Target, an antitoxin Xre/MbcA/ParS-like toxin-binding domain-containing protein from a gammaproteobacterium (possibly one domain of it): MLHTNNALINNRQSALTEAERKQQTQLIMQLFAHWRLNYKQQAIVLGLSANTETSIYLYKCGKRYLPEYRDIQDRIKHLLTIHKYLRRAYSSNKELAYRWIVTPNTDFNLCSPFDVIDQEGHMGLVKIRHYLEANQFT
Starting binder, an 89-residue minibinder: MKKFDEKVEELLKAFSSVLSPEIRKEFRAFFNYLSKSEKKKNSIKEKKLFFQLFVAEVIKKNGMKPDPKLVSSFNKLYSEFLAILKEEE

Modelled complex:
Amino acid sequence: MLHTNNALINNRQSALTEAERKQQTQLIMQLFAHWRLNYKQQAIVLGLSANTETSIYLYKCGKRYLPEYRDIQDRIKHLLTIHKYLRRAYSSNKELAYRWIVTPNTDFNLCSPFDVIDQEGHMGLVKIRHYLEANQFT
Amino acid sequence: MKKFDEKVEELLKAFSSVLSPEIRKEFRAFFNYLSKSEKKKNSIKEKKLFFQLFVAEVIKKNGMKPDPKLVSSFNKLYSEFLAILKEEE
Repeated sequence: MLHTNNALINNRQSALTEAERKQQTQLIMQLFAHWRLNYKQQAIVLGLSANTETSIYLYKCGKRYLPEYRDIQDRIKHLLTIHKYLRRAYSSNKELAYRWIVTPNTDFNLCSPFDVIDQEGHMGLVKIRHYLEANQFT
Repeated sequence: MKKFDEKVEELLKAFSSVLSPEIRKEFRAFFNYLSKSEKKKNSIKEKKLFFQLFVAEVIKKNGMKPDPKLVSSFNKLYSEFLAILKEEE
């Protein structure tokens, strides 16, 4: 008797090649360096809970790739979307785009967007993305 | 007919309940910075980022607490200044 593997579910959950995982990890670590996040802050944004500085170090040096599970992959998609919106909003000055995430924001009572993510977790990240979406054409 | 500088001073006086004379002087200097011809060309988003850095510095420098009502008043003041700046153009 033959059993068909459920490739549809597996493809959806782990579609990245090794080269794509390496590129994703490099891109996210470069983004965090541009945003001037320290290792603890990077772990918070990614939702890491244990051995966080060790994991960040290994991602940065290329000895480990970002995990493939849904929560972190969804966070990565949000981060890349946020980066896209920021580069669009500050297209004439990419340094302003890179400084935004740690800059006090008067719409968040002088909390930075990073502080919102720290306080609200994954939903804070979604909130920041939606904030930029609402303002992308102003 | 009111001139730009007169409109800005009237605006600052209208917010004197949240602007001490020292803070009003700082806002005046910042608004003058934003009104210079090369700075007028900055986008609304760039100006907003500069304003947010300025507000954070004012609050830190003057030992203030970031109270939501205070920050909201500063946002309203800034929005009204942008309207004055747009009319000059």

The site on the target combined a partly hydrophobic helical surface with a polar loop. Ala89, Leu96, Arg99, Trp100 and Tyr131 lay in helices, with Tyr90, Ser92 and Asn93 in a loop beside them. A second loop ran from Thr103 through Pro104, Asn105, Thr106 and Asp107 to Asn109 and Leu110. The starting binder covered this surface mainly with its helix 3, helped by the loop after it and by helix 4. What is described here is a predicted change in binding, not a measured one, and the structures are computed too. Each design was compared with the parent, meaning the best design up to that point.

The first design carried E46Q and F50I, both in helix 3 of the binder, and was predicted to bind the target much less tightly than the parent, which was kept. Gln46 held on to everything Glu46 had: packing on the target's Tyr90 and Leu96 and a hydrogen bond to Ser92. Phe50 had packed on the target's Leu96, whereas Ile50 made no lasting contact. The smaller, non-aromatic side chain probably filled that spot poorly, though the loss of charge at 46 could also have mattered.

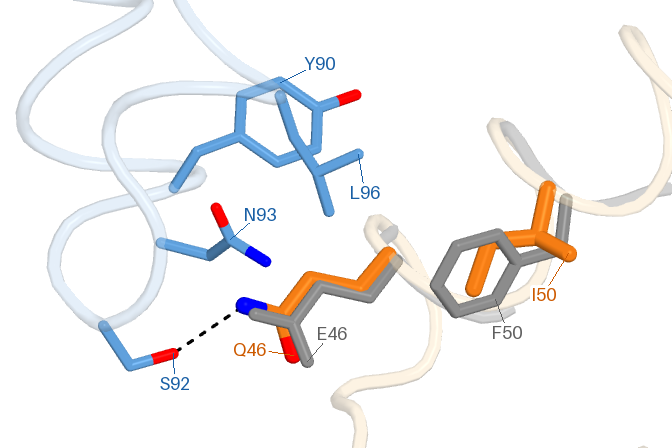
Close-up of E46Q and F50I in the binder, with the old side chains in gray, the new ones in orange, and the target's Tyr90, Ser92, Asn93 and Leu96 in blue. Here and below, any dashes link polar atoms that lie close in one sampled model; the text goes by what most predictions agree on, which may be fewer bonds.

L53N and V55Y in the binder, compared with the parent, gave much looser predicted binding, so the parent stayed. Leu53 had packed on the target's Thr103, and Val55 on Thr106 and Leu110. The model found no reliable placement for the changed binder, so the new contacts cannot be read. One plausible reason is size: Tyr is far bulkier than Val for the space facing Thr106 and Leu110.

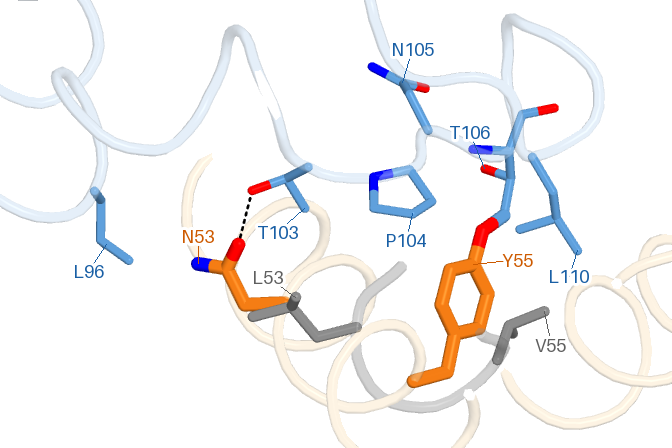
Close-up of L53N and V55Y in the binder, near the target's Thr103, Thr106 and Leu110.

With L49E and Q52D introduced into the binder, predicted affinity was compromised, and the parent was retained. Leu49 had packed on the target's Tyr90, Leu96 and Thr103. Glu49 packed on Leu96 and Trp100 and hydrogen-bonded to Thr103. Asp52 kept the hydrogen bonds to Thr106 that Gln52 had made, but packed only on Asn105. The binder's Lys48 even gained hydrogen bonds to Asn105 and Thr106. A likely cost was placing a charged Glu against largely hydrophobic neighbors.

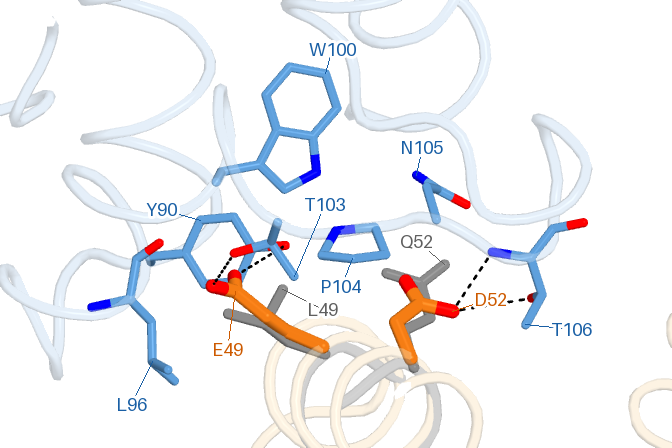
Close-up of L49E and Q52D in the binder, with the target's Tyr90, Leu96, Trp100, Thr103, Asn105 and Thr106.

As a variant of the parent, K48L with V55A was predicted to be a much weaker binder, and it was not carried forward. Lys48 had formed a salt bridge with the target's Asp107, while Val55 had packed on Thr106 and Leu110. No trustworthy new arrangement emerged from the model. Leu has no charge to offer Asp107, which probably hurt, but the smaller Ala55 changed at the same time and the two effects cannot be separated.

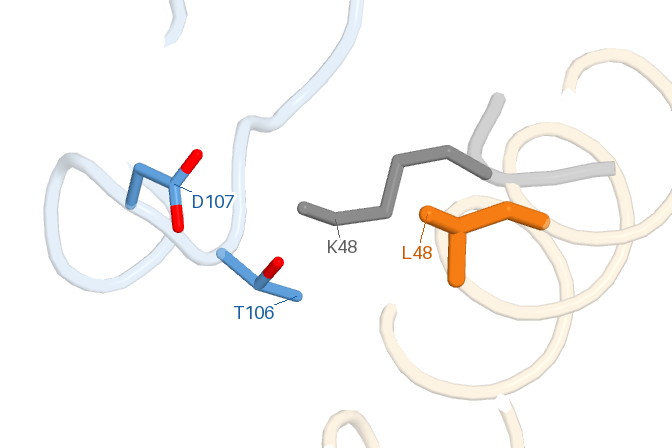
Close-up of K48L, with the changed binder laid onto the earlier pose beside the target's Thr106 and Asp107.

The design with Q52S and V55D was predicted to bind the target much less tightly than the parent, which remained in place. Gln52 had packed on the target's Asn105 and Thr106 and hydrogen-bonded to both the side chain and the backbone of Thr106. Val55 had packed on Thr106 and Leu110. The predicted interface was too uncertain to show what replaced these contacts. A charged Asp in place of hydrophobic Val, next to Leu110, was a probable liability.

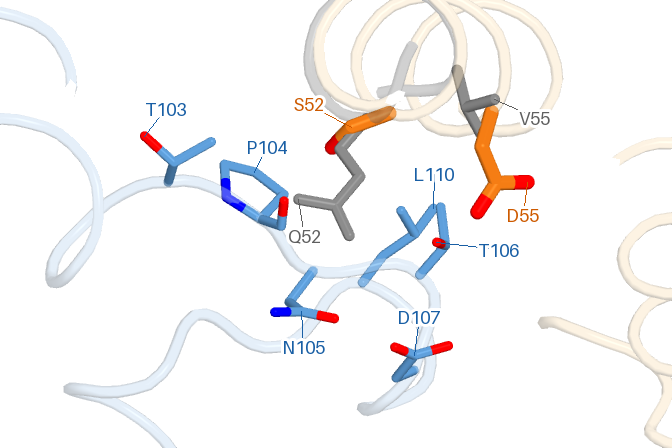
Close-up of Q52S and V55D, with the changed binder laid onto the earlier pose near the target's Asn105, Thr106 and Leu110.

L49I and Q52W in the binder, set against the parent, gave much looser predicted binding, and the parent was kept. The binder settled in a different pose. Ile49 packed on the target's Glu95 and Arg99 instead of Tyr90, Leu96 and Thr103, and Trp52 made no lasting contact where Gln52 had bonded to Thr106. Trp is much larger than Gln and has no amide, so it may have been the harder of the two to accommodate.

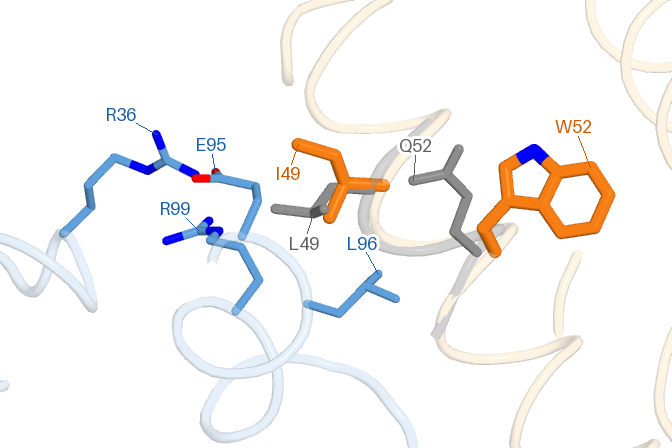
Close-up of L49I and Q52W, with the old binder laid onto the new pose around the target's Glu95, Leu96 and Arg99.

With K40N and P66K introduced into loops of the binder, predicted affinity improved, and this design became the new parent. Residue 40 had no lasting contact with the target before or after. Pro66 had packed on the target's Leu110. Lys66 kept that packing and added a hydrogen bond from its own backbone to Asn109. That extra bond may have contributed to the gain, although K40N was never tested apart from it.

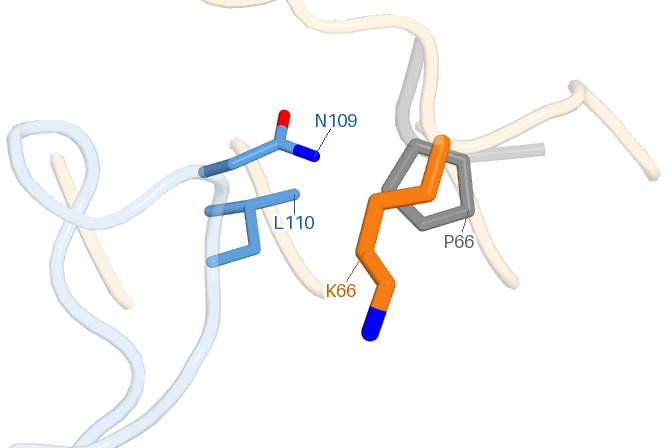
Close-up of P66K in the binder, next to the target's Asn109 and Leu110.

As a variant of this parent, F51V with V55L was predicted to be a much weaker binder and was dropped. Phe51 had only grazed the target's Thr106, and Val51 lost even that. Leu55 just brushed Thr106 and no longer reached Leu110. Lys48 lost its salt bridge with Asp107, and Lys45 its packing on Tyr90. New contacts from the binder's Lys66 and Tyr78 did not make up for this. Leu is larger than Val, and may not have fitted the space at 55.

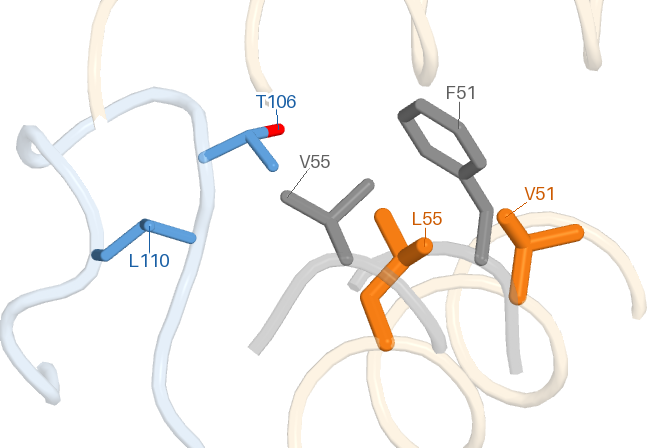
Close-up of F51V and V55L in the binder, with the target's Thr106 and Leu110.

The design with S35A and Q52N was predicted to bind the target more tightly than the parent, and it took over as the parent. Residue 35, in helix 2, touched nothing on the target in either form. Asn52 kept both hydrogen bonds to Thr106 and packed on Pro104 and Asn105. Elsewhere, Lys48 gained hydrogen bonds to Asn105 and Thr106, and the backbone of Lys45 gained one to Tyr90. Asn carries the same amide as Gln on a shorter chain, which probably suited this polar loop.

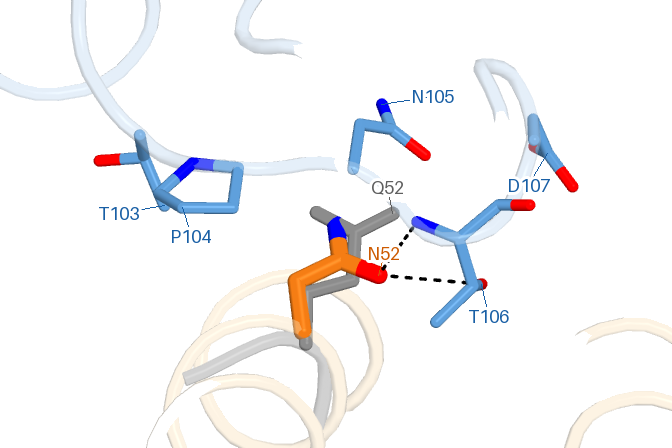
Close-up of Q52N in the binder, with the target's Pro104, Asn105 and Thr106.

L53W and D67Y in the binder, compared with the new parent, gave looser predicted binding, so neither was kept. Trp53 packed on the target's Leu96 and Arg99 as well as Thr103, the only one of these that Leu53 had touched. Tyr67 grazed Asn109 just as Asp67 had. Meanwhile the Lys45 backbone bond to Tyr90 and the Lys48 bond to Asn105 disappeared. The bulk of Trp may have pushed the neighboring contacts out of place.

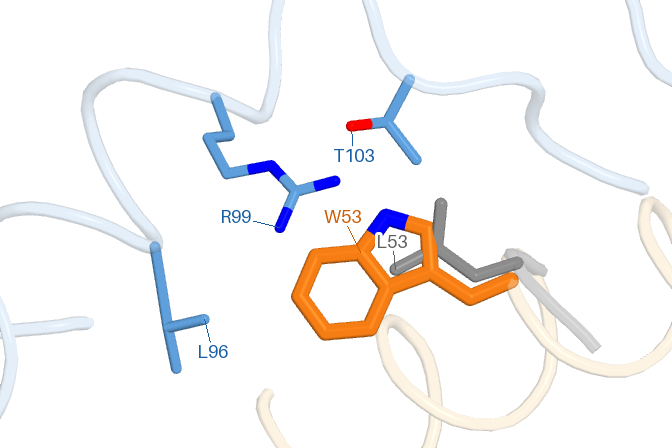
Close-up of L53W in the binder, reaching the target's Leu96, Arg99 and Thr103.

With P68Q and N75Y introduced into helix 4, predicted affinity was heavily compromised, and the parent stayed. Asn75 had packed on the target's Thr106 and hydrogen-bonded to its side chain and backbone. Tyr75 merely skimmed that residue. Gln68 likewise had only a marginal touch on Asn109, where Pro68 had packed. Lys45 and Lys48 also lost hydrogen bonds. Tyr is larger than Asn and lacks its amide, a likely part of the problem.

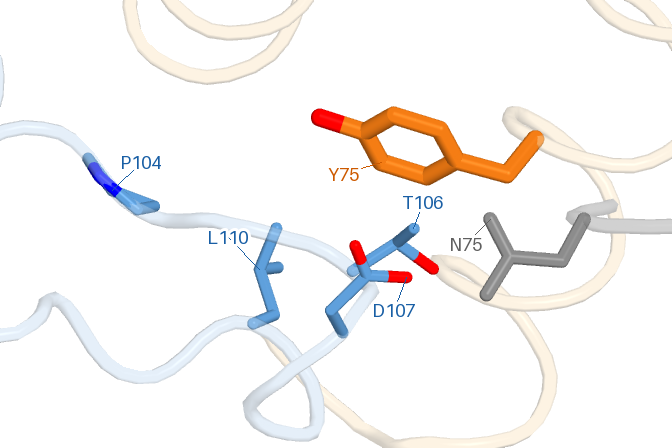
Close-up of N75Y in the binder, with the target's Thr106, Asp107 and Leu110.

As a variant of the parent, K45P with E46D was predicted to be a much weaker binder and was set aside. Lys45 had packed on the target's Ala89, Tyr90 and Gln136, with hydrogen bonds to Tyr90 and to the backbone of Asn135, Gln136 and Thr138. Pro45 only grazed Leu96. Asp46 packed on and bonded to Tyr90, but lost Leu96 and Ser92. Asp is shorter than Glu, which may explain the lost reach.

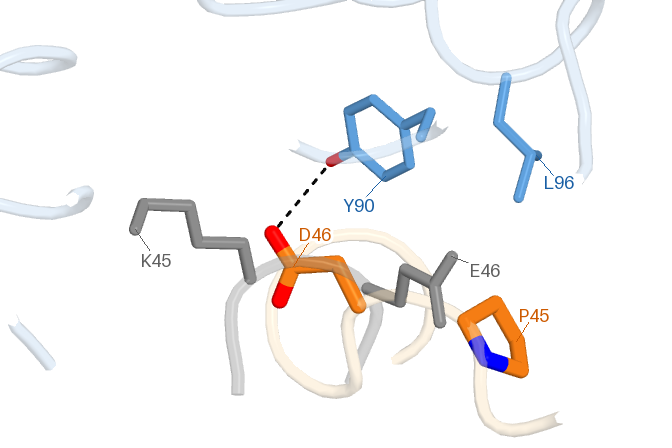
Close-up of K45P and E46D, with the old binder laid onto the new pose beside the target's Tyr90 and Leu96.

The design with V71I and N75F was predicted to bind the target less tightly than the parent, which was retained. Ile71 packed on the target's Thr106, Asn109 and Leu110 exactly as Val71 had. Phe75 made no lasting contact, and both hydrogen bonds from Asn75 to Thr106 were gone. Phe has no polar group in its side chain with which to replace them, a plausible reason for the loss.

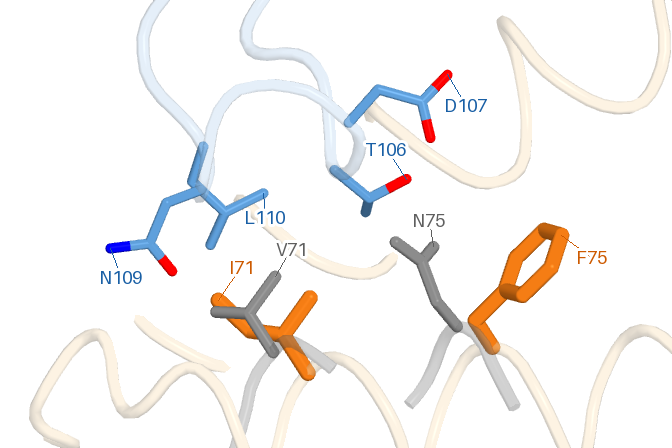
Close-up of V71I and N75F in the binder, with the target's Thr106, Asn109 and Leu110.

L53D and P68S in the binder, against the same parent, gave looser predicted binding, and the parent was kept. Asp53 formed a salt bridge with the target's Arg99 but gave up the packing on Thr103. Ser68 barely met Asn109. Phe51 and Val55 both stopped packing on Thr106, and Lys48 lost its bond to Asn105. The new charge pair apparently did not repay the contacts lost around it.

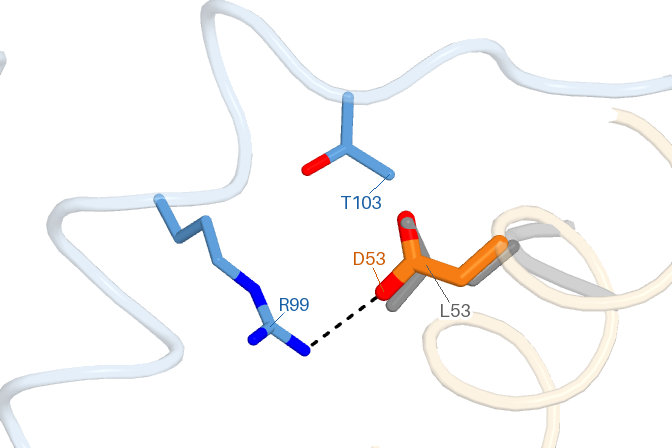
Close-up of L53D in the binder, with the target's Arg99 and Thr103.

With K48P and F51G introduced into helix 3, predicted affinity was severely compromised, and the parent remained. Lys48 had hydrogen-bonded to the target's Asn105 and Thr106 and paired with Asp107, while Phe51 had packed on Thr106. The model could not place the altered binder dependably. Pro and Gly both tend to disrupt a helix, so the helix that carried most of the interface may itself have suffered.

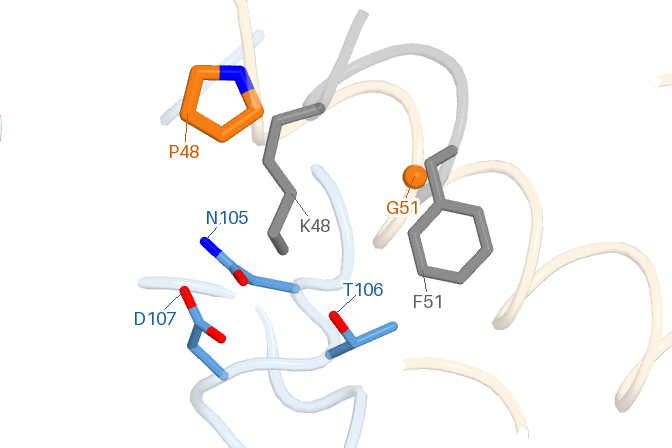
Close-up of K48P and F51G, with the changed binder laid onto the earlier pose near the target's Asn105, Thr106 and Asp107.

As a variant of the parent, F51Y with N52K was predicted to be a much weaker binder and went no further. The binder shifted to another pose, in which Tyr51 had no lasting contact and Lys52 only brushed the target's Leu96. The packing of Asn52 on Pro104 and Asn105, and its bonds to Thr106, were lost. Lys is longer than Asn and charged, with no amide, so it was probably a poor substitute there.

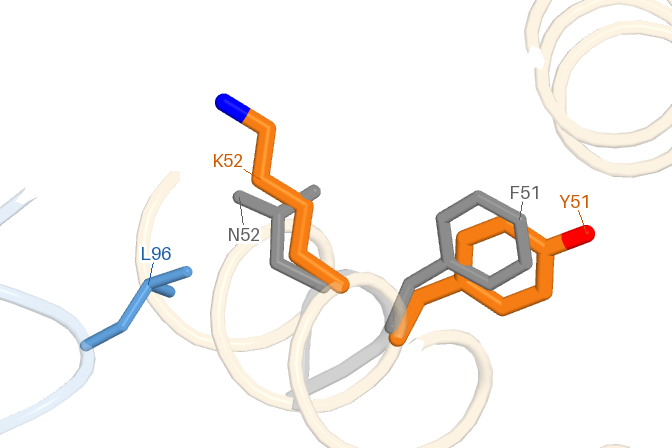
Close-up of F51Y and N52K, with the old binder laid onto the new pose near the target's Leu96.

The design with K45P and I59V was predicted to bind the target more tightly than the parent, and it became the parent in turn. Pro45 kept its packing on Ala89 and Tyr90 and its backbone hydrogen bond to Tyr90, but lost the side-chain bonds to Asn135, Gln136 and Thr138. Val59 packed on Leu110 as Ile59 had, and Lys48 lost its bond to Asn105. The contacts do not explain the gain, since they only became fewer. K45P had also appeared in the much weaker design with E46D, so its effect seemed to depend on what accompanied it.

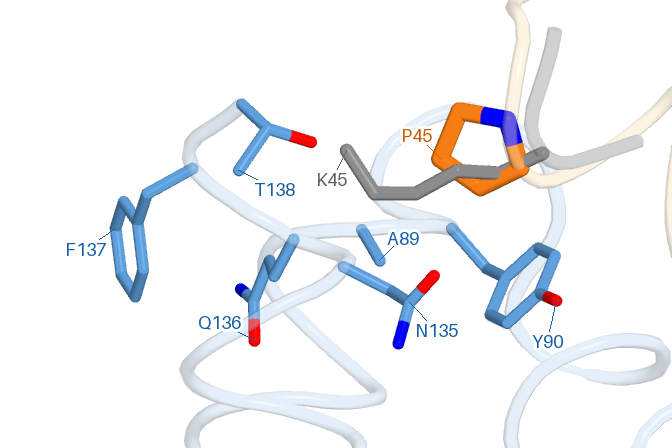
Close-up of K45P in the binder, with the target's Ala89, Tyr90, Asn135, Gln136 and Thr138.

K48A and L49A in the binder, compared with this parent, gave much looser predicted binding, and the parent stayed. Ala48 lost the hydrogen bond to the target's Thr106 and the salt bridge with Asp107. Ala49 still packed on Tyr90 and Leu96 but no longer on Trp100 or Thr103, and Glu46 stopped packing on Tyr90. Ala is much smaller than either Lys or Leu, which probably accounts for much of the drop.

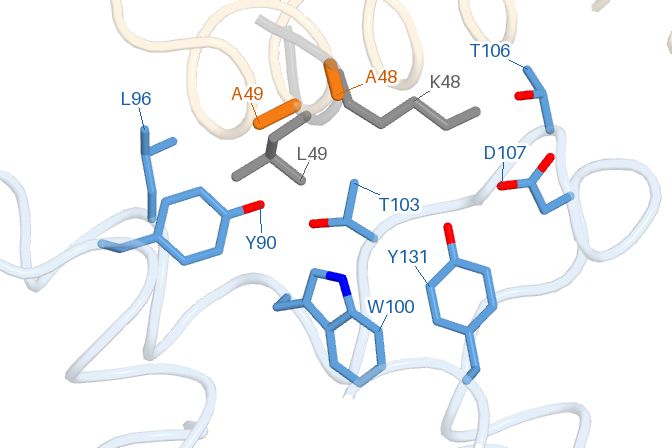
Close-up of K48A and L49A in the binder, with the target's Tyr90, Leu96, Trp100, Thr103, Thr106 and Asp107.

With P45R and F50M introduced into helix 3, predicted affinity was compromised, and the parent was kept. Arg45 packed on the target's Ala89, Tyr90 and Gln136 and bonded to the backbone of Asn135 and Gln136, but the backbone bond from residue 45 to Tyr90 was gone. Met50 lost the packing on Leu96. The bonds from Lys66 to Asn109 and from Asn75 to Asp107 also vanished. Met lacks the aromatic ring of Phe, which may have mattered at 50.

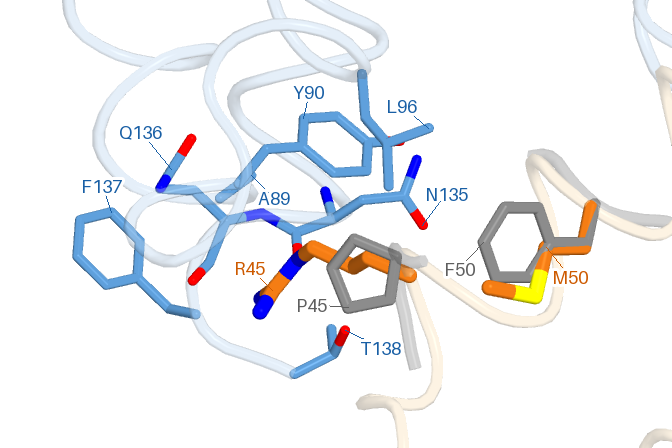
Close-up of P45R and F50M in the binder, with the target's Ala89, Tyr90, Leu96, Asn135 and Gln136.

The best design overall was therefore the one that brought in K45P and I59V, on top of K40N, P66K, S35A and Q52N. It was predicted to bind far more tightly than the starting binder.

Final binder: MKKFDEKVEELLKAFSSVLSPEIRKEFRAFFNYLAKSEKNKNSIPEKKLFFNLFVAEVVKKNGMKKDPKLVSSFNKLYSEFLAILKEEE

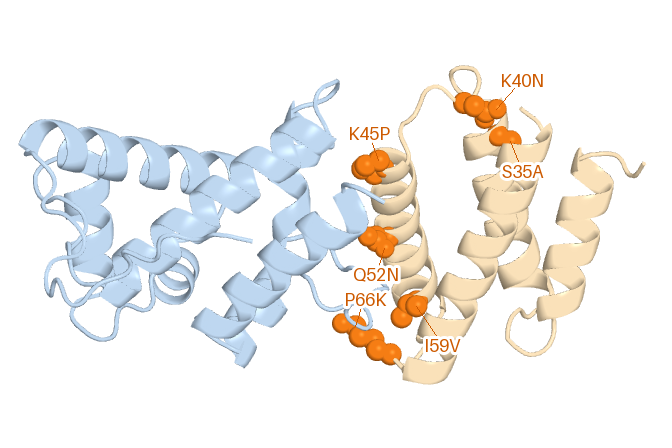
The whole final complex, with the target in pale blue, the binder in pale orange, and the side chains that differ from the start as orange spheres.

For this target, the predictions favored a binder helix that sets hydrophobic side chains against Tyr90, Leu96, Trp100 and Thr103 and polar ones against the loop around Thr106. Because substitutions came in pairs, these lessons describe positions more safely than single changes.

On the hydrophobic side, the predictions favored leaving Leu49 and Phe50 alone. Glu, Ile and Ala at 49 all came with weaker predicted binding, and both Ile and Met at 50 lost the contact with Leu96. Leu53 was also favored: Trp and Asp found new partners there without any net benefit, and Asn did no better. Glu46 looked worth keeping for Tyr90, Leu96 and Ser92, though Gln preserved the same contacts and its own effect remained unclear.

Facing the polar loop, residue 48 seemed to want a positive charge for Asp107; Leu, Pro and Ala all accompanied large predicted losses. Residue 52 seemed to want a compact amide. Asn was in an improved design, while Asp, Ser, Trp and Lys were all in weaker ones. Asn75 was favored for its bonds to Thr106, which neither Tyr nor Phe reproduced.

Between Thr106 and Leu110, Val55 seemed to need its size and hydrophobic character, since smaller, larger and charged replacements all came with large predicted losses. Phe51 also looked hard to replace, even by Tyr. Pro68 was the safer choice near Asn109, and Lys66 and Val59 both sat well against Leu110.

The main things to avoid, as the predictions had it, were acids in the hydrophobic patch, bulky aromatics in place of the amides at 52 and 75, and counting contacts as a guide to strength. Residue 45 showed this last point best: Pro made fewer bonds than Lys, yet it belonged to the design the predictions favored most.